Side-chain swaps in a minibinder against a SnoaL-like domain protein

A phenylalanine, flanked by a proline and a histidine in a loop, marks the site studied here on the SnoaL-like domain protein of Gimesia aquarii. The starting design was a helical minibinder of 92 residues. Nothing was measured: every structure was computed, and the effect of each swap was inferred from the predicted interface.

Target sequence: MTNRDLTLCFIERFCAGDVEGLVSILAENLQFRGPFHQFESREGYLTCLRHDPPVPSQFQVVSITESEDQVAVFFEYQKSNESVLIAQLFKCFDNQITEILLVFDGRGFVPD

Starting binder: MRLSEEQKRRLRELVEDVVREVREEAKELPPETREGLARQLEKIAGLETVEEVVAALRNILAAAFYPGPRTFRAIRRWVNLFYRRFKRILAQ

The predicted pose of the binder on its target:
């Protein structure tokens, strides 16, 4: 499985709400960095997701760029009538994702 | 639009108040998510314009939209509470 295929598999399973399907493709020592959370293990990340699992959602890839062990994916993540542009930088080793950096475009949201 | 010195002082107080409320009262969020929200709100205390404050709140909402619907609803309530109180500061 290419690193590109691995990262698309992650996004597909995440957007399908298939949290348990992520176990085999994430390294045990996963390093995750996002705006709200930082995890230093797969189990920390998955425990968080299991608490409030993603609902099945649509996504559309805008761009994928791969270099060495890294894949950068820009995609639109869509629920109901709302969407957000997401950028994720993945590092992969031995057919597993070892690092995720998660970034969001906030411009489409308005506080009420 | 730049905040006055009094408005910046009141903004810092607002941030302290809401951060404390999140840590003590946001039981619908897991502890690590409460702390993540608290840290994002703490970054607002040093901002100097209305536009910067609103942009920070937008970024919190975007990040909360991603994983789960309960997390998004809870964070949106806290962000909207913050924003309504912030608007009262501006109304002076």
């Amino acid at each position: 499985m290419t690193n590109r295929d691995l990262t698309l598999c992650f996004i597909e399973r995440f957007c399908a709400g298939d949290v348990e399907g992520l176990v085999s493709i994430l390294a045990e020592n996963l390093q995750f960095r996002g705006p709200f959370h930082q995890f230093e293990s797969r189990e920390g990340y998955l425990t968080c997701l299991r608490h409030d699992p993603p609902v099945p959602s649509q996504f559309q890839v805008v761009s994928i760029t791969e270099s060495e062990d890294q894949v950068a994916v820009f995609f639109e993540y869509q629920k109901s009538n709302e969407s957000v542009l997401i950028a994720q930088l993945f590092k992969c080793f031995d057919n597993q994702i070892t690092e995720i950096l998660l970034v969001f475009d906030g411009r489409g949201f308005v506080p009420d | 639009m730049r905040l006055s010195e009094e408005q910046k002082r009141r903004l810092r107080e607002l941030v302290e108040d809401v951060v404390r409320e999140v840590r003590e009262e946001a039981k619908e969020l897991p502890p690590e998510t409460r702390e993540g929200l608290a840290r994002q709100l703490e970054k607002i205390a040093g901002l100097e314009t209305v536009e910067e404050v609103v942009a920070a709140l937008r970024n919190i909402l975007a990040a909360a939209f991603y994983p789960g619907p309960r997390t998004f609803r809870a964070i949106r309530r806290w962000v909207n509470l913050f924003y309504r109180r912030f608007k009262r500061i501006l109304a002076q």

That phenylalanine, the target's F36, was met by binder helices 2, 3 and 4. At the end of helix 3, the binder's F65 and Y66 lay against largely hydrophobic target strands, while L57, R58, L61 and A62 covered the loop bearing the target's F109 and P111. Helix 4 added polar contacts with the target's D52 and D112. Each trial made one swap in the current lead, beginning with the starting design.

1. F72Y added a hydroxyl to a helix 4 ring that rested against the target's F109. According to the structural model, binding was essentially unaffected, and the lead stayed as it was. The tyrosine kept the F109 contact and formed a hydrogen bond to the target's E82. Such a bond may earn little when both partners could be satisfied just as well by water.

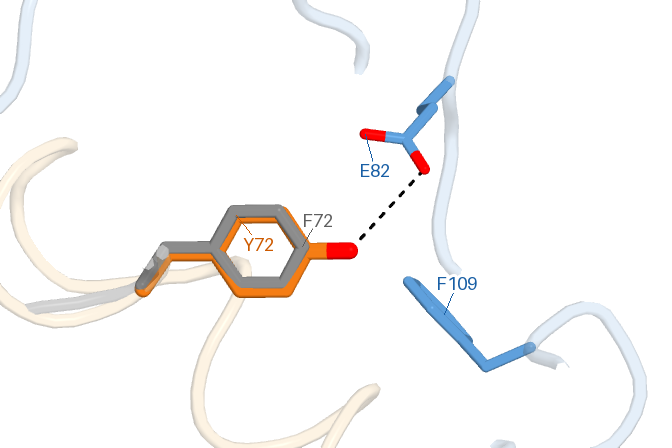
F72Y is shown with the target's E82 and F109, with the old side chain in gray, the new one in orange and target residues in blue, as in all the close-ups. Dashes in these pictures mark polar contacts in a single prediction; the description keeps to bonds found in a majority of the models.

2. E32I replaced a helix 2 glutamate that lay against the target's H37. Our calculations indicated that the swap favored complex formation, and it became the current lead. The isoleucine held on to H37 and also reached the target's F39, while the binder's G68 gained a backbone hydrogen bond with the target's D52. A branched hydrocarbon probably suited these two rings better than a carboxylate, which is costly to shield from water.

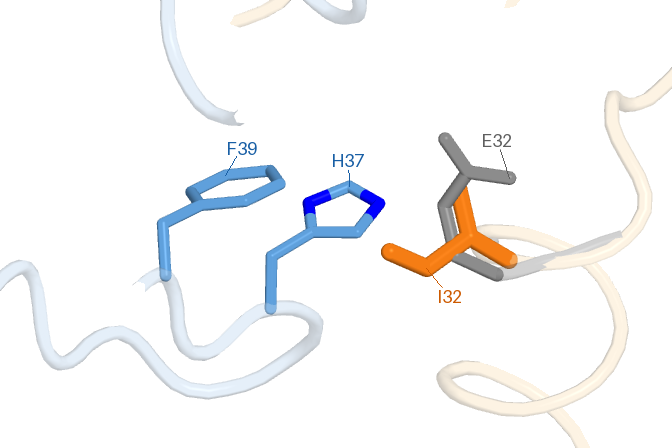
E32I is shown with the target's H37 and F39.

3. A62D put an acid in helix 3, where an alanine touched the target's F109. The swap was predicted to weaken binding greatly and was dropped. The binder could no longer be placed reliably on the target, so there were no new contacts to interpret. Most likely a larger, charged group was hard to accommodate where a methyl had met an aromatic ring.

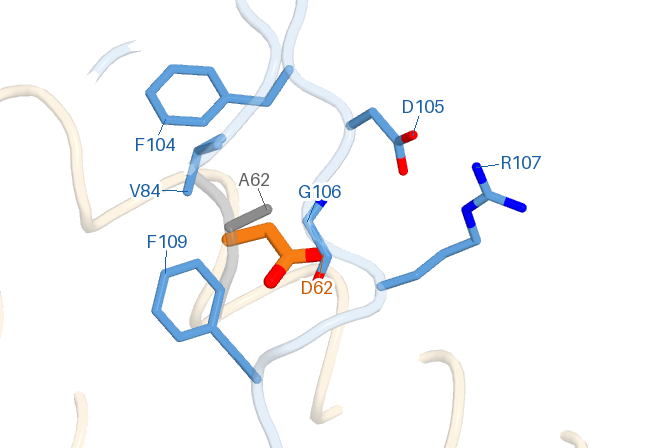
A62D is shown with the target's V84, F104, D105, G106, R107 and F109.

4. N59Q lengthened a helix 3 amide that only grazed the target's G106. In the model, this left an about equally good binder, and the lead was unchanged. The glutamine reached the backbone of the target's F104 and G106 with hydrogen bonds, and the binder's Y66 picked up the target's F75. The cost of ordering a longer side chain and stripping away its water may have cancelled the gain.

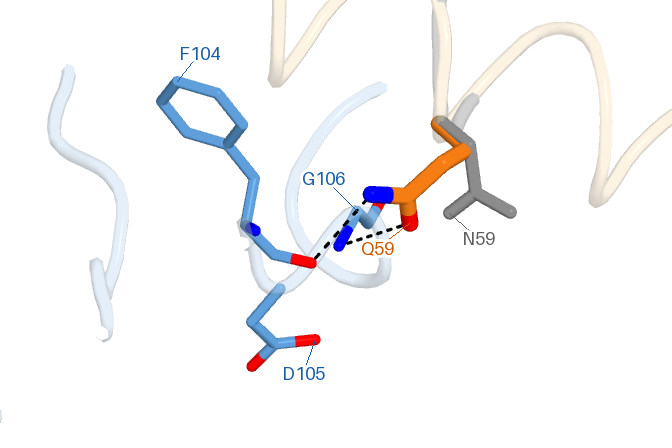
N59Q is shown with the target's F104, D105 and G106.

5. A64H introduced an imidazole at a helix 3 alanine that, in the current lead, touched the target's F36. Following the swap, the complex was predicted to be much less stable, and the alanine was kept. No trustworthy arrangement of the two chains emerged. The simplest inference was that there was too little room beside F36 for a bulky, polar ring.

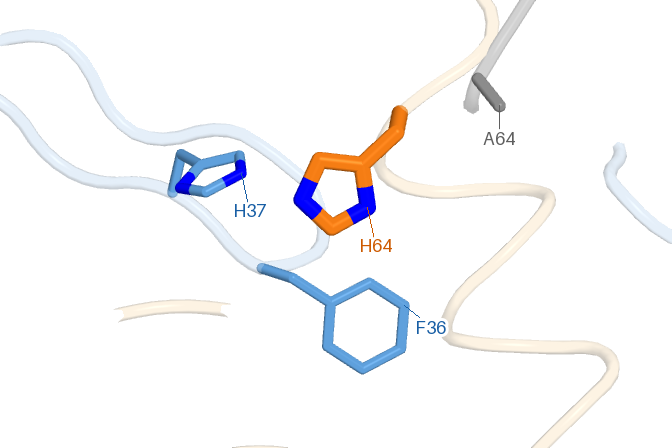
A64H is shown with the target's F36 and H37.

6. F65R exchanged a helix 3 ring that contacted the target's Y77, K79, E82, S83, V84 and F109. According to the structural model, binding decreased sharply, and the swap was discarded. The arginine still touched F109 and made a salt bridge with E82, but it brought its positive charge close to K79 and gave up the other packing. Next door, the binder's Y66 left the target's Y77, I86 and Q88 for the target's F32 and Y45. One ion pair apparently could not replace a ring that both filled this surface and helped keep its neighbor in place.

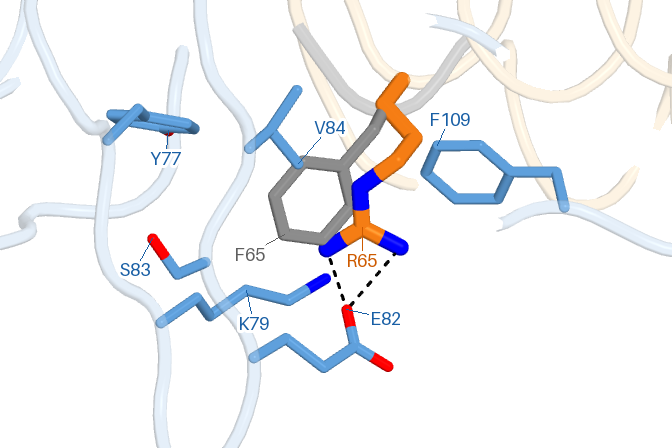
F65R is shown with the target's Y77, K79, E82, S83, V84 and F109.

7. F72E placed an acid at the helix 4 position whose ring leaned on the target's F109. Our calculations indicated that it was roughly neutral toward complex formation, so the lead stood. The glutamate traded F109 for a salt bridge with the target's K79, while the binder's P67 lost its backbone hydrogen bond to that lysine. Either the gains and losses balanced or this position contributed little to begin with.

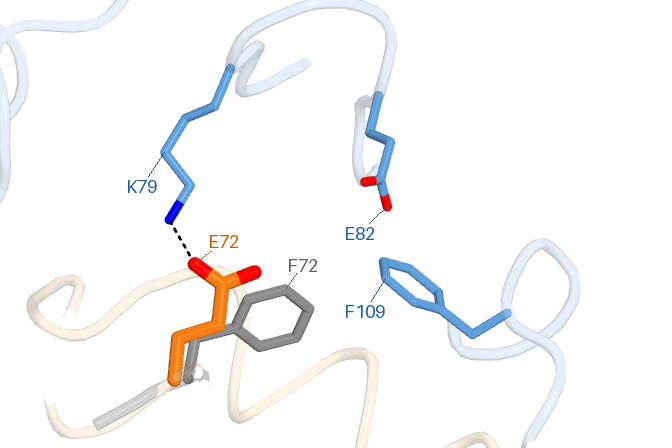
F72E is shown with the target's K79, E82 and F109.

8. P67M altered the loop between helices 3 and 4, where the proline's link to the target, when present, was a backbone hydrogen bond to K79. The swap was predicted to improve binding and was carried forward with E32I as the current lead. The methionine made the same bond and laid its side chain against the target's F36 and H37. The binder's L37 also met F36, and Y66 gained packing with the target's F75 and Q88, although the binder's Q40 and A64 lost touch with F36 and the G68 backbone bond disappeared. A long, flexible, nonpolar side chain probably covered ring surface that proline could not reach, and freeing the backbone may also have helped.

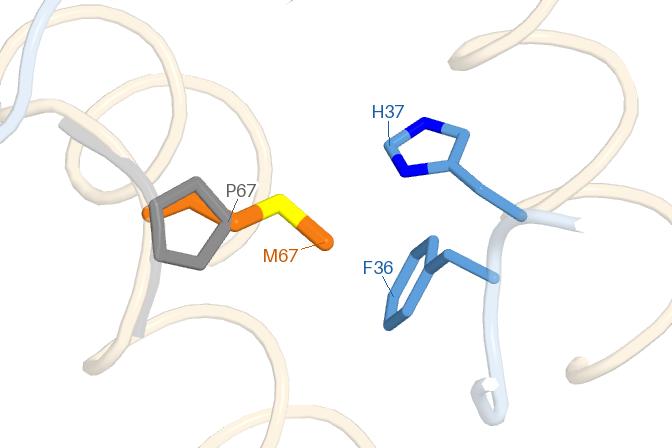
P67M is shown with the target's F36 and H37.

9. A63F enlarged a helix 3 alanine nestled among the target's P35, F36 and F104. The modelled result was a much weaker binder, and the swap was not kept. The phenylalanine touched the very same residues, while the binder's Q40 regained F36 and Y66 lost its packing against the target's Q88. Those small shifts hardly explained so large a drop. A plausible reading was that the methyl already filled the space and a ring strained the fit.

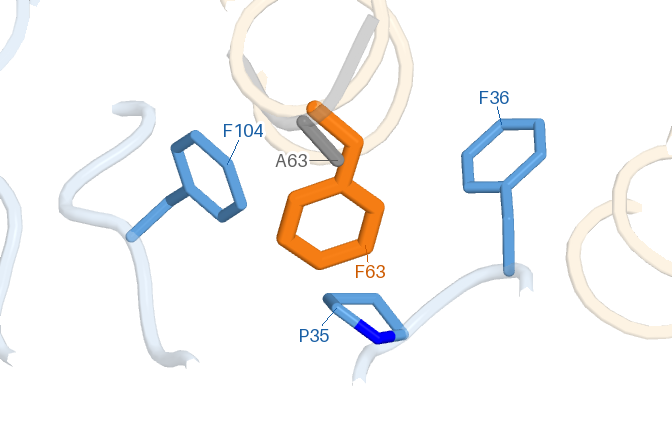
A63F is shown with the target's P35, F36 and F104.

10. T71G removed a side chain near the start of helix 4, where the threonine hydrogen-bonded to the target's D52 through both its hydroxyl and its backbone. Following the swap, the computed complex was about equally stable, and the lead did not change. Glycine retained the backbone bond. Elsewhere, the binder's Q40 and A64 returned to the target's F36, while M67 lost the target's H37 and Y66 its packing with Q88. The hydroxyl seemed dispensable, perhaps because the backbone and the binder's neighboring R70 already engaged D52.

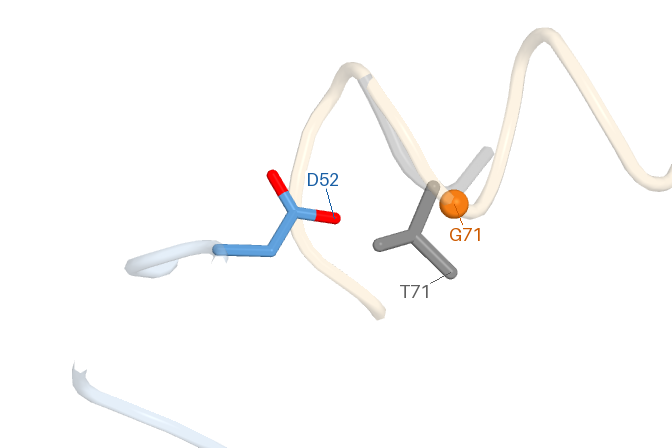
T71G is shown with the target's D52.

11. F72I put a branched aliphatic side chain in place of a ring that, in the current lead, only brushed the target's E82 and F109. According to the structural model, binding was little affected, and the phenylalanine stayed. The isoleucine made just a glancing contact with the target's K79, and the binder's G68 recovered its backbone bond with D52. With tyrosine, glutamate and isoleucine all tolerated, position 72 looked peripheral to the interface.

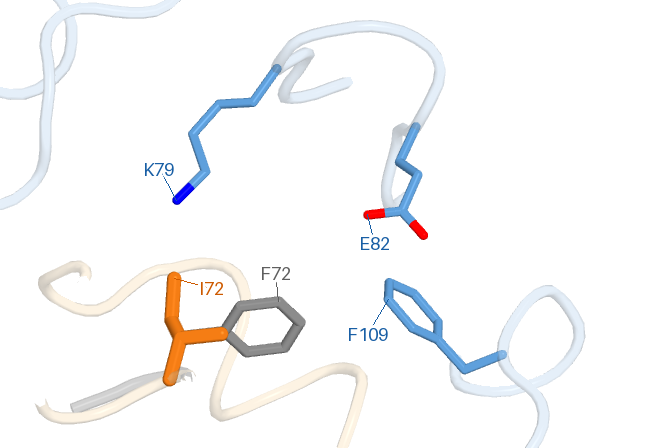
F72I is shown with the target's K79, E82 and F109.

12. G36V gave a side chain to a helix 2 glycine that lay just within reach of the target's F36. Our calculations indicated that it strongly disfavored complex formation, and it was set aside. The valine did contact the target's F36 and H37, but the binder's I32 lost both H37 and F39, and Q40 lost its hydrogen bond to the backbone of the target's P35. The valine probably acted as a wedge, holding helix 2 off a loop that glycine had let it approach closely.

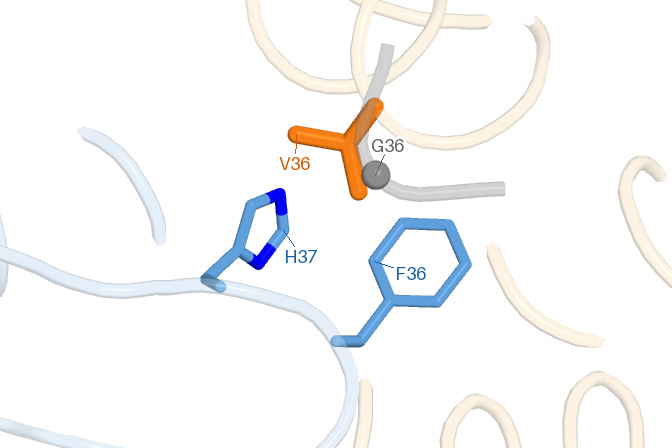
The binder's G36V is shown with the target's F36 and H37.

13. A62V added two methyl groups to the helix 3 alanine that met the target's F109. The swap was predicted to weaken binding, and the lead was retained. The valine touched more of the target, reaching V84, F104 and G106 as well as F109, and the binder's R58 gained P111. However, the binder's L57, Q40 and F65 lost contact with the target's P111, P35 and S83, respectively. Taken with the more damaging aspartate, this suggested a tight space where extra bulk disturbed the surrounding fit and charge added a further penalty.

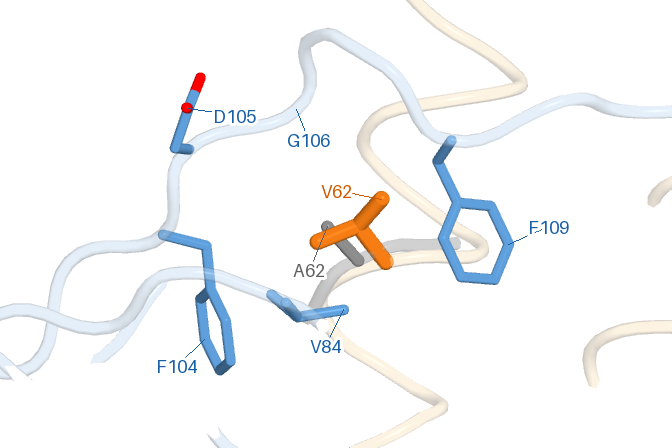
A62V is shown with the target's V84, F104, D105, G106 and F109.

14. A63L brought an aliphatic side chain to the alanine facing the target's P35, F36 and F104. It left a far weaker binder in the prediction and was rejected. The leucine kept the same partners, and there were small gains nearby, but in helix 2 the binder's T33, L37 and Q40 lost their packing against the target's H37, F36 and P35, respectively. Since leucine and phenylalanine both suit nonpolar surroundings, size was the likely problem for each.

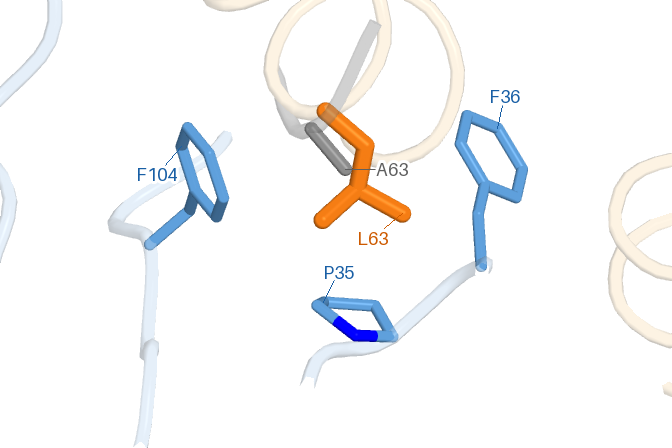
A63L is shown with the target's P35, F36 and F104.

15. L37M changed a helix 2 leucine that sat against the target's F36. Following the swap, the modelled complex was about as stable as before, so the leucine remained. The methionine preserved that contact, while the binder's Q40 regained F36 and Y66 lost its packing with the target's Q88. Two nonpolar side chains of similar volume seemed to serve equally well here.

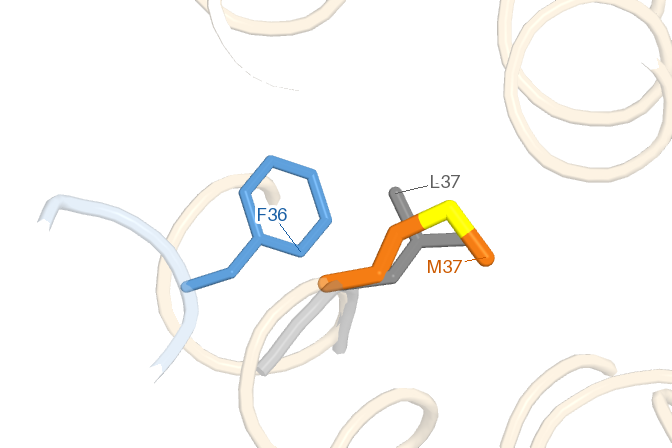
The binder's L37M is shown with the target's F36.

16. Y83N shortened a helix 4 residue whose ring lay along the target's P111 and D112. According to the structural model, binding was essentially unaffected, and the lead held. The asparagine still touched both residues and added a hydrogen bond to the backbone of D112, while the binder's R58 gained the target's G106. This end of the interface apparently did not require an aromatic ring, nor did it reward the extra polar bond.

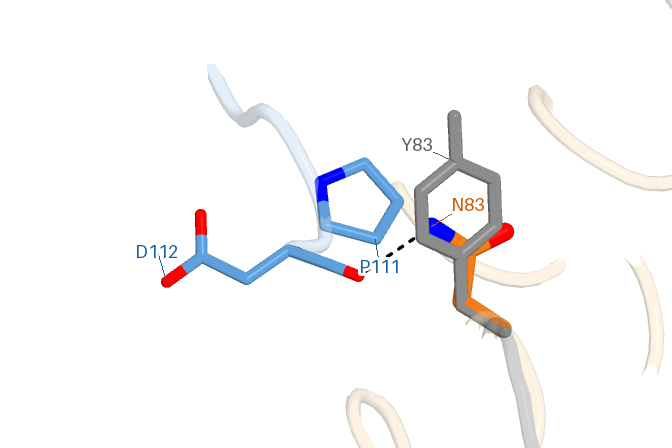
The binder's Y83N is shown with the target's P111 and D112.

The best design overall carried E32I/P67M. It was predicted to bind far better than the starting design, with a confidently modelled interface.

Final binder: MRLSEEQKRRLRELVEDVVREVREEAKELPPITREGLARQLEKIAGLETVEEVVAALRNILAAAFYMGPRTFRAIRRWVNLFYRRFKRILAQ

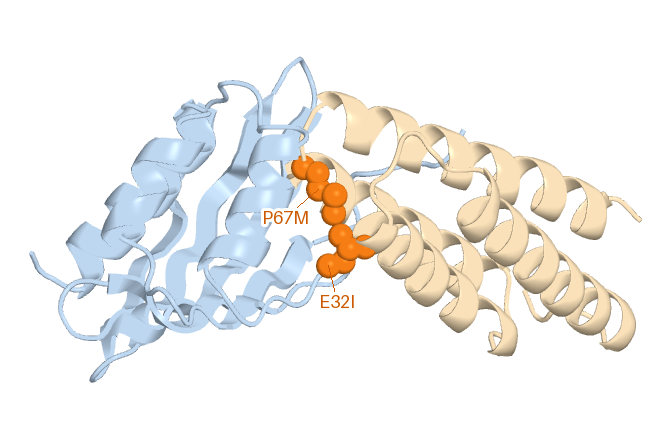
The whole final complex is shown with the target in pale blue, the binder in pale orange and the side chains that differ from the start as orange spheres.

For this target, the predictions favored nonpolar cover for the loop containing F36, H37 and F39, supplied by isoleucine at binder position 32, methionine at 67 and either leucine or methionine at 37. Where the binder came closest, they favored the small residues already present: glycine at 36 and alanine at 62, 63 and 64. Every larger replacement tried at those positions lowered predicted binding, even when it touched more of the target.

Against the target's strands, the predictions preferred the aromatic F65 to arginine. The binder's Y66 reached widely over that surface, L57, R58 and L61 covered the target's F109 and P111, and R70 paired with its D52. These looked worth preserving, though none was tested by a swap. Binder positions 59, 71, 72 and 83 tolerated the changes tried, and new hydrogen bonds or salt bridges at 59, 72 and 83 brought no clear benefit. Overall, the models favored adding hydrophobic contact where there was room, avoiding bulk at the close approaches, and keeping charge away from positions 62 and 65.